# Fitting an antibody to the virB7 lipoprotein

The target is virB7, a putative type IV secretion system lipoprotein from Ignavibacteriota, or possibly one domain of it. Its site spans strands bearing aromatic, polar and charged side chains, along with an acidic loop.

Target sequence: MKRIILLLFALLLVTSCSKKEEKFEAFGAEAFAFDIGDGTAEVNATVRVKGFTQTEKDNIYKAAVAYEVDLVKPDSTIRKSVFKFIQKDEKNEPINDVALDTQFSLDSTYKAGTYTLIYRIADKNSDNTLETKVNFDLEW

Starting antibody Fv: VH: QVQLVQSGAEVKKPGASVKVSCKASGYTFTDVNAHWVRQAPGQGLEWMGEISLRNGKTNYNEKFNTRVTMTRDTSTSTVYMELSSLRSEDTAVYYCVLRPLSTVNELLYYWGQGTTVTVSS VL: DIQLTQSPSFLSASVGDRVTITCSASTSKGFVEWYQQKPGKAPKLLIYTTKILESGVPSRFSGSGSGTEFTLTISSLQPEDFATYYCHQRYRRLSTFGQGTKLEIK

Modelled complex:
Amino acid sequence: MKRIILLLFALLLVTSCSKKEEKFEAFGAEAFAFDIGDGTAEVNATVRVKGFTQTEKDNIYKAAVAYEVDLVKPDSTIRKSVFKFIQKDEKNEPINDVALDTQFSLDSTYKAGTYTLIYRIADKNSDNTLETKVNFDLEW
Amino acid sequence: QVQLVQSGAEVKKPGASVKVSCKASGYTFTDVNAHWVRQAPGQGLEWMGEISLRNGKTNYNEKFNTRVTMTRDTSTSTVYMELSSLRSEDTAVYYCVLRPLSTVNELLYYWGQGTTVTVSS
Amino acid sequence: DIQLTQSPSFLSASVGDRVTITCSASTSKGFVEWYQQKPGKAPKLLIYTTKILESGVPSRFSGSGSGTEFTLTISSLQPEDFATYYCHQRYRRLSTFGQGTKLEIK
Repeated sequence: MKRIILLLFALLLVTSCSKKEEKFEAFGAEAFAFDIGDGTAEVNATVRVKGFTQTEKDNIYKAAVAYEVDLVKPDSTIRKSVFKFIQKDEKNEPINDVALDTQFSLDSTYKAGTYTLIYRIADKNSDNTLETKVNFDLEW
Repeated sequence: QVQLVQSGAEVKKPGASVKVSCKASGYTFTDVNAHWVRQAPGQGLEWMGEISLRNGKTNYNEKFNTRVTMTRDTSTSTVYMELSSLRSEDTAVYYCVLRPLSTVNELLYYWGQGTTVTVSS
Repeated sequence: DIQLTQSPSFLSASVGDRVTITCSASTSKGFVEWYQQKPGKAPKLLIYTTKILESGVPSRFSGSGSGTEFTLTISSLQPEDFATYYCHQRYRRLSTFGQGTKLEIK
């Protein structure tokens, strides 16, 4: 009896959470590295996410999406957490997506080659997480 | 803790040159660029160029490329901007801006107090 | 060449107002910084990487935007916020400022 009631409550929560939901997913990933002429490069990257949970009160919609970015070098070694942030957005209408902007510098000890950014992304208004990757080339 | 102190105000005639200095203290200058930004009276900010304190390499705004020279003296932690063939429209406050390299979520810009350069007949 | 166009050039507002300043870029590959400048003072960095507050900047300031369109928002204007605001972008070896937005008390 009590276990059946708990299963029904869990089922109701699942069906309520899935109602009219976009899938929590990433898109539009881009990353670029620019040699700025002094032996360093600036990396500009972005990833967009949609399908996050928004809170609403009096037609004010709020989203919060956390992300942490790891750098995979051409030799496959990883530099963890080159960038981290919590993107918070607020609008007077539903928020369609948010951009996870990322910027950091590489010094001349980083070899030319193809690098990978790994985005570890969490919706702060739910239990949803995702991971996505974007490549960039570094040339000196 | 970083302090940028610029040289004093200058009054110049058209056709002359001006050399502005900017002394940095309170920081280790291994991975740092110095930028020069000017502002004419009542006008916006204009980027003139940059110099690496580490290796002296320069990158100039094309508008100034034939008239600007940026140099550094690592022994005194000082950078210089020299502007030649001055015109009345070069009347401005000239700022040095120090940007230490950062590998975290923080880009720190330190601004000098500005140097007023007046170009008049 | 990088071009940044700010709008509006002048904005008149009251304490407590929500204000928004926009910046349009000629490239979609850059991020913007936002600066505040008071008369006789050097500019002060408010926002970097389009959206990230500099340490010590009040939370009433926020940055948003992507691609070529960026905004600075002040959620509840305070007396000390009356100043000129500039967007700035670095892209490769080029750096440029918007023409500025003067925010005046109504």

HC and LC mark the binder's heavy and light chains, numbered sequentially along each chain; residues without either label belong to the target. Every structure and effect described here comes from computer prediction, not from measurement.

## The acidic loop and the aromatic patches

Q: In round 1, what do HC N33H and HC R54K do?

A: The modelled interaction gets stronger, and this design becomes the running best. HC H33 keeps the hydrogen bond to D38 and adds packing against it, while HC K54 grazes D38 instead of G39. HC S52 and HC N55 also gain hydrogen bonds to D38, so the pair may work by surrounding that acidic residue with donors.

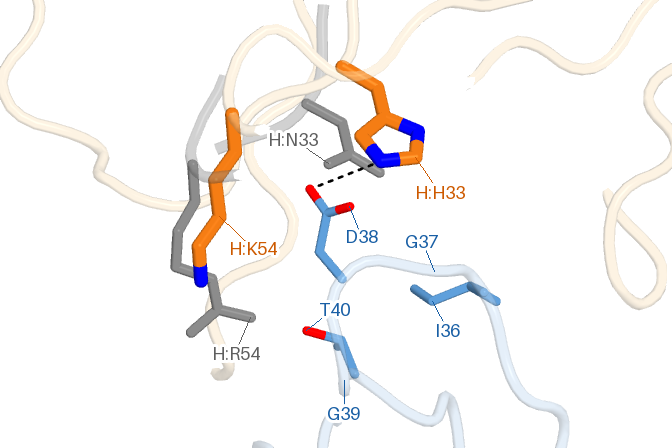
HC N33H and HC R54K beside target I36 to T40, with old side chains gray, new ones orange and target residues blue. These views use one predicted model apiece and draw its polar contacts as dashes; some don't hold up in repeat predictions, and the text doesn't count them.

Q: How do HC K54T and LC I52V fare in round 2?

A: They are predicted to be very harmful. HC T54 loses the light touch on D38, and the shorter LC V52 keeps F85 but no longer reaches F83. Thinner coverage of these rings may contribute, as may a lost hydrogen bond from LC S66 to R48.

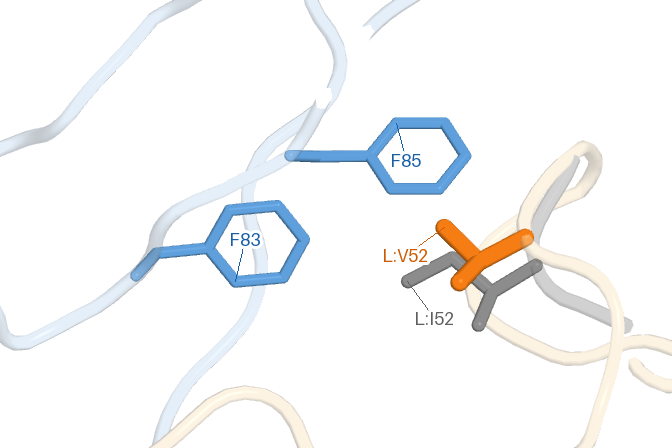
LC I52V beside target F83 and F85.

Q: Round 3 tries HC P100Y with LC Y91L. What follows?

A: The pair is predicted to be helpful and joins the running best. HC position 100 has no steady target contact before or after, and LC L91 rests on F34 as tyrosine did. The benefit may be indirect, since the neighbouring HC L101 leaves T40 to pack against E42, Q103 and F104.

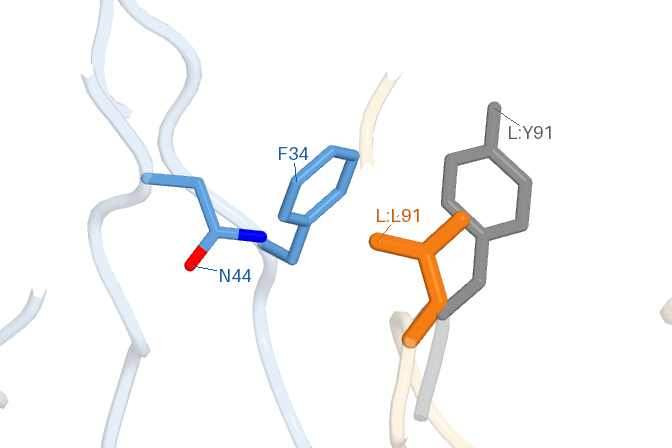
LC Y91L beside target F34 and N44.

Q: What about HC L101F and LC I52M in round 4?

A: The modelled interaction gets weaker. Both side chains keep their packing partners, but the backbones of HC residues 101 and 102 lose hydrogen bonds to S105, and that of HC T103 loses its bond to R79. The bulkier ring may displace the loop, though the methionine could share responsibility.

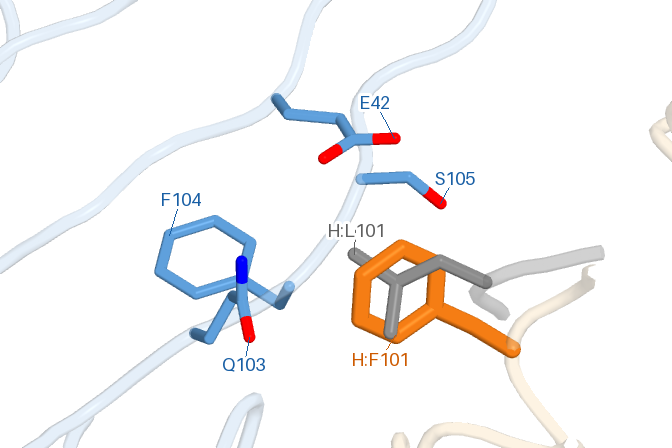
HC L101F beside target E42, Q103, F104 and S105.

Q: Round 5 pairs LC I52N with LC R93K. What is the effect?

A: Together they are predicted to be harmful. The polar LC N52 holds F85 but loses F83, while LC K93 stays against I36 without arginine's salt bridge to D35. This round alone cannot separate the two losses.

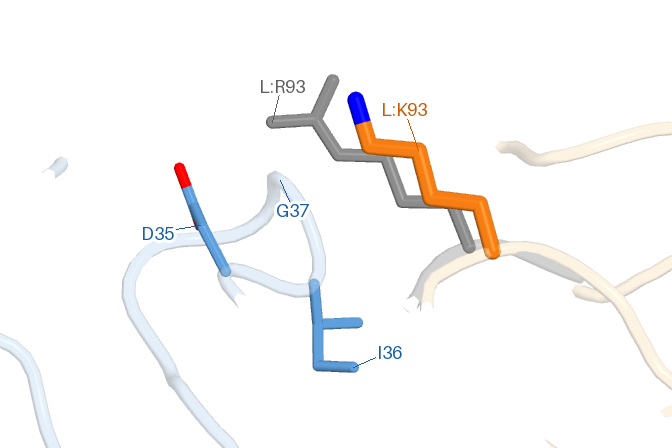
LC R93K beside target D35, I36 and G37.

## The third CDR loops and the strands

Q: What happens with HC R99W and HC N105F in round 6?

A: The modelled interaction gets much weaker. HC W99 gives up the salt bridge to E42, which LC R90 takes over. HC F105 lies against V82, F83 and K84 but leaves Q103, and HC S102 loses its bond to the S105 backbone. Two large rings may distort this loop's fit.

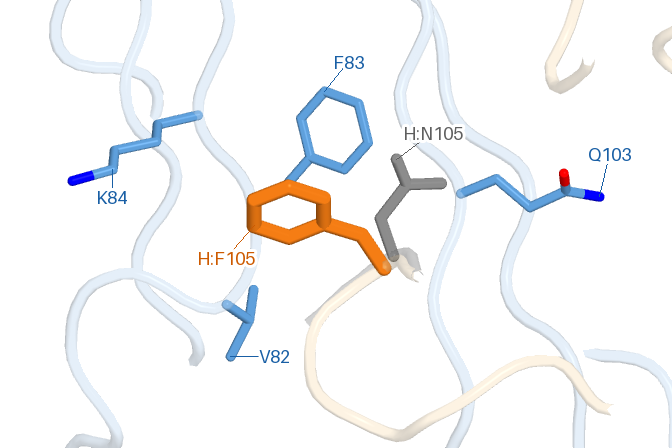
HC N105F beside target V82, F83, K84 and Q103.

Q: And HC N105K with LC R93L, in round 7?

A: The prediction is that they are harmful. HC K105 retains F83 but loses both the packing on Q103 and the hydrogen bond to its backbone. LC T49 also stops packing on Q103. LC L93 still touches I36 but has no charge to pair with D35.

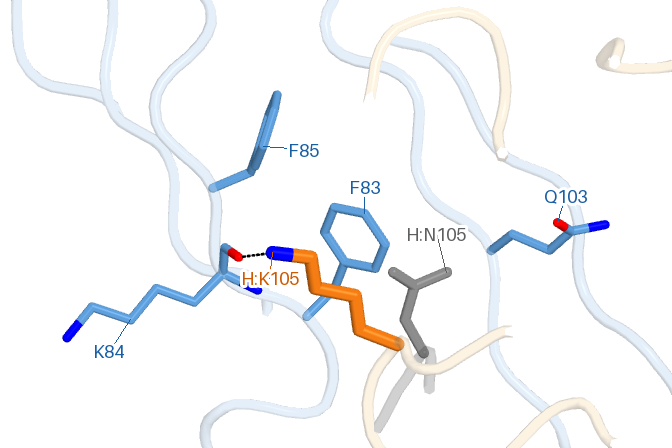
HC N105K beside target F83, K84, F85 and Q103.

Q: Round 8 brings HC N105G and LC R92G. How does the design respond?

A: Its modelled interaction gets stronger, and both mutations enter the running best. Each glycine only brushes the target, giving up the bond to Q103 and the packing on F34, respectively. Elsewhere, HC N55 and HC N59 gain hydrogen bonds to the backbones of D38 and I36. Removing side chains may let the antibody settle against the acidic loop.

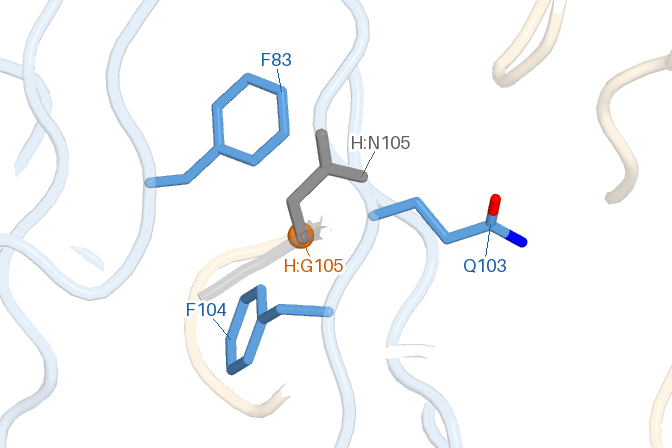
HC N105G beside target F83, Q103 and F104.

## The phenylalanine pairs and D38

Q: In round 9, what comes of LC K29I and LC I52L?

A: A much weaker modelled interaction results. LC K29 lies against F32 and F34 while its backbone bonds to N44, whereas isoleucine makes no steady contact. LC L52 still reaches F83 and F85, so the contacts point toward LC position 29, although leucine's different shape could also matter.

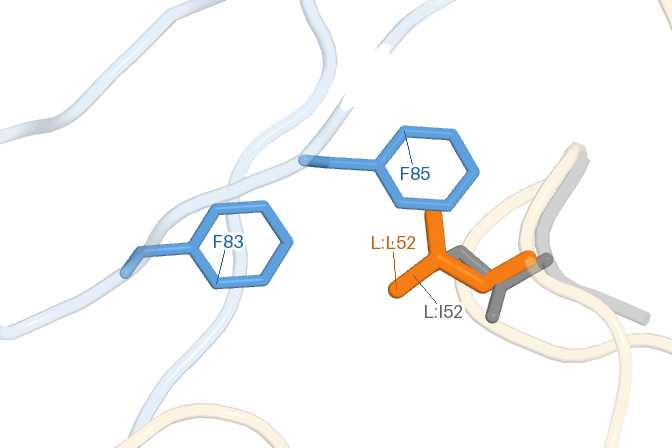
LC I52L beside target F83 and F85.

Q: What do HC H33S and HC T103M do in round 10?

A: They are predicted to be harmless, with no real gain, so the running best stands. HC S33 and HC S52 lose hydrogen bonds to D38, while HC M103 adds packing on R79 and Y110 and a backbone bond to R79. Gains and losses may cancel, or both may be small.

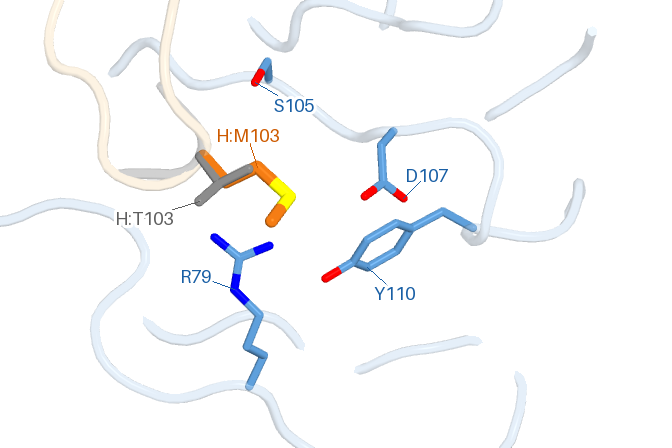
HC T103M beside target R79, S105, D107 and Y110.

Q: Round 11 combines HC H33S with LC I52N. What is the result?

A: The modelled interaction gets weaker. Serine keeps a hydrogen bond to D38 this time, without histidine's packing, and LC N52 again loses F83. Since HC H33S is tolerated in round 10, replacing the hydrophobic isoleucine is the likelier cause.

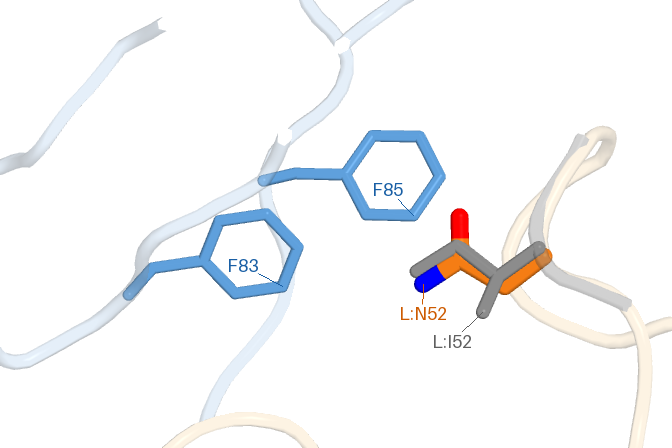
LC I52N beside target F83 and F85.

## The acidic residues and F34

Q: How do HC R99N and LC L91V fare in round 12?

A: The modelled interaction is about unchanged, and neither is kept. LC V91 packs on F34 as leucine does. HC N99 loses the salt bridge to E42, but LC R90 forms one instead, which may compensate.

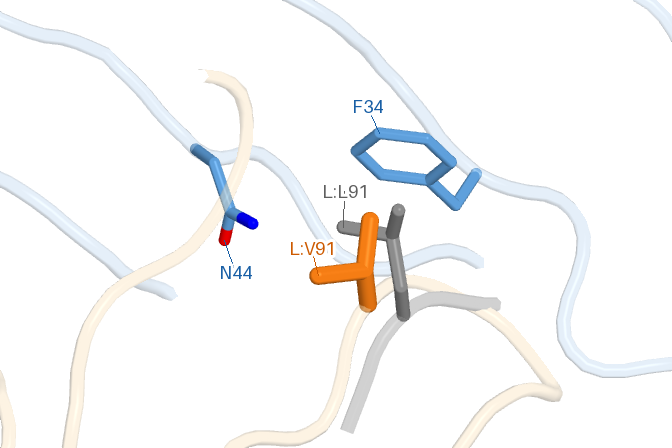
LC L91V beside target F34 and N44.

Q: What about HC N55R and LC K29R in round 13?

A: This pair is predicted to be harmless, leaving the running best in place. HC R55 keeps the D38 contacts and bonds to S108 as HC K54 lets go of it. LC R29 preserves lysine's contacts with F32, F34 and N44, suggesting that a long, flexible, positive side chain suits these rings.

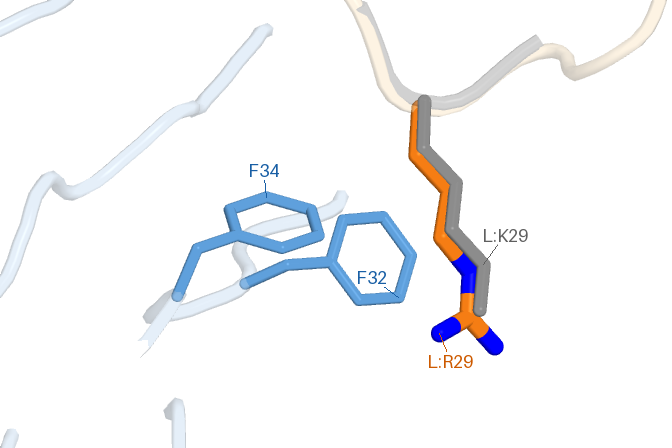
LC K29R beside target F32 and F34.

Q: Round 14 joins LC L91V and LC R93K. What happens?

A: The modelled interaction holds steady, and the running best stays. Packing on F34 and I36 survives, while the salt bridge to D35 disappears. That bridge thus looks dispensable here, which adds to the suspicion of LC I52N in round 5.

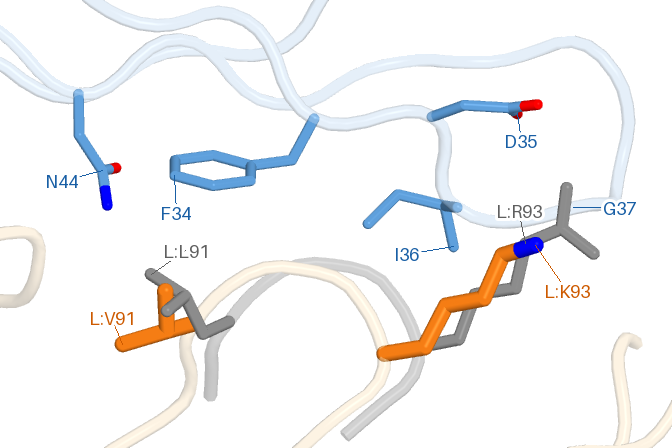
LC R93K and LC L91V beside target F34, D35, I36, G37 and N44.

Q: In round 15, what do HC H33K and HC N59W do?

A: They are predicted to be neutral and are not carried forward. HC K33 replaces histidine's hydrogen bond to D38 with a salt bridge and packs on I36. HC W59 loses the bond to the I36 backbone, and HC S52 and HC K54 lose bonds too, perhaps offsetting the new charge pair.

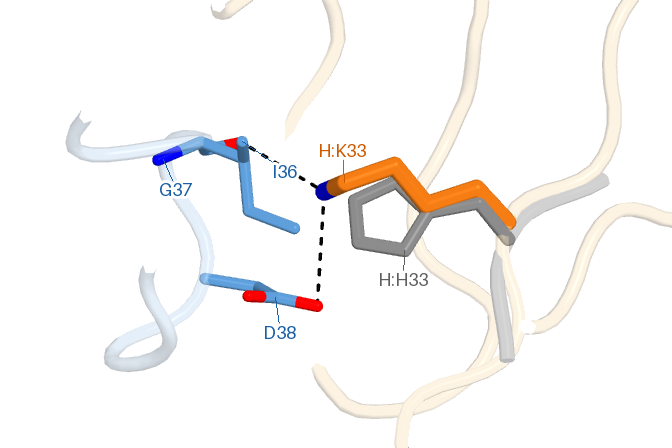
HC H33K beside target I36, G37 and D38.

## The whole interface

The best design overall comes from round 8 and carries HC N33H, HC R54K, HC P100Y, HC N105G, LC Y91L and LC R92G. Its modelled interaction is much stronger than the starting design's, and its interface is predicted with confidence.

Final sequence: VH: QVQLVQSGAEVKKPGASVKVSCKASGYTFTDVHAHWVRQAPGQGLEWMGEISLKNGKTNYNEKFNTRVTMTRDTSTSTVYMELSSLRSEDTAVYYCVLRYLSTVGELLYYWGQGTTVTVSS VL: DIQLTQSPSFLSASVGDRVTITCSASTSKGFVEWYQQKPGKAPKLLIYTTKILESGVPSRFSGSGSGTEFTLTISSLQPEDFATYYCHQRLGRLSTFGQGTKLEIK

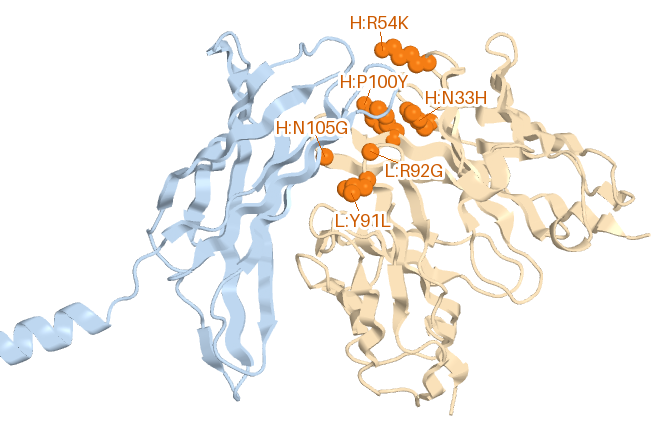
The final complex, with the target pale blue, the binder pale orange and side chains that differ from the start as orange spheres.

Because the mutations come in pairs, preferences at single positions are inferences. At the acidic loop, the predictions favor hydrogen bond donors: HC H33, HC S52 and HC N55 around D38, and HC N59 at the I36 backbone. Along the strands, they favor leucine at HC 101, backbone bonds from HC 101 to 103 onto S105, and glycines at HC 105 and LC 92. E42 keeps a positive partner, HC R99 or LC R90, while LC F31, LC T49 and LC K51, never varied, cover the area around D101.

The aromatic patches appear to want isoleucine at LC 52 against F83 and F85, lysine or arginine at LC 29 against F32 and F34, and leucine or valine at LC 91. The predictions argue against bulkier residues at HC 101 or HC 105, isoleucine at LC 29, and replacing LC I52: every pair that changes it weakens the modelled interaction, even when the substitute is similarly hydrophobic.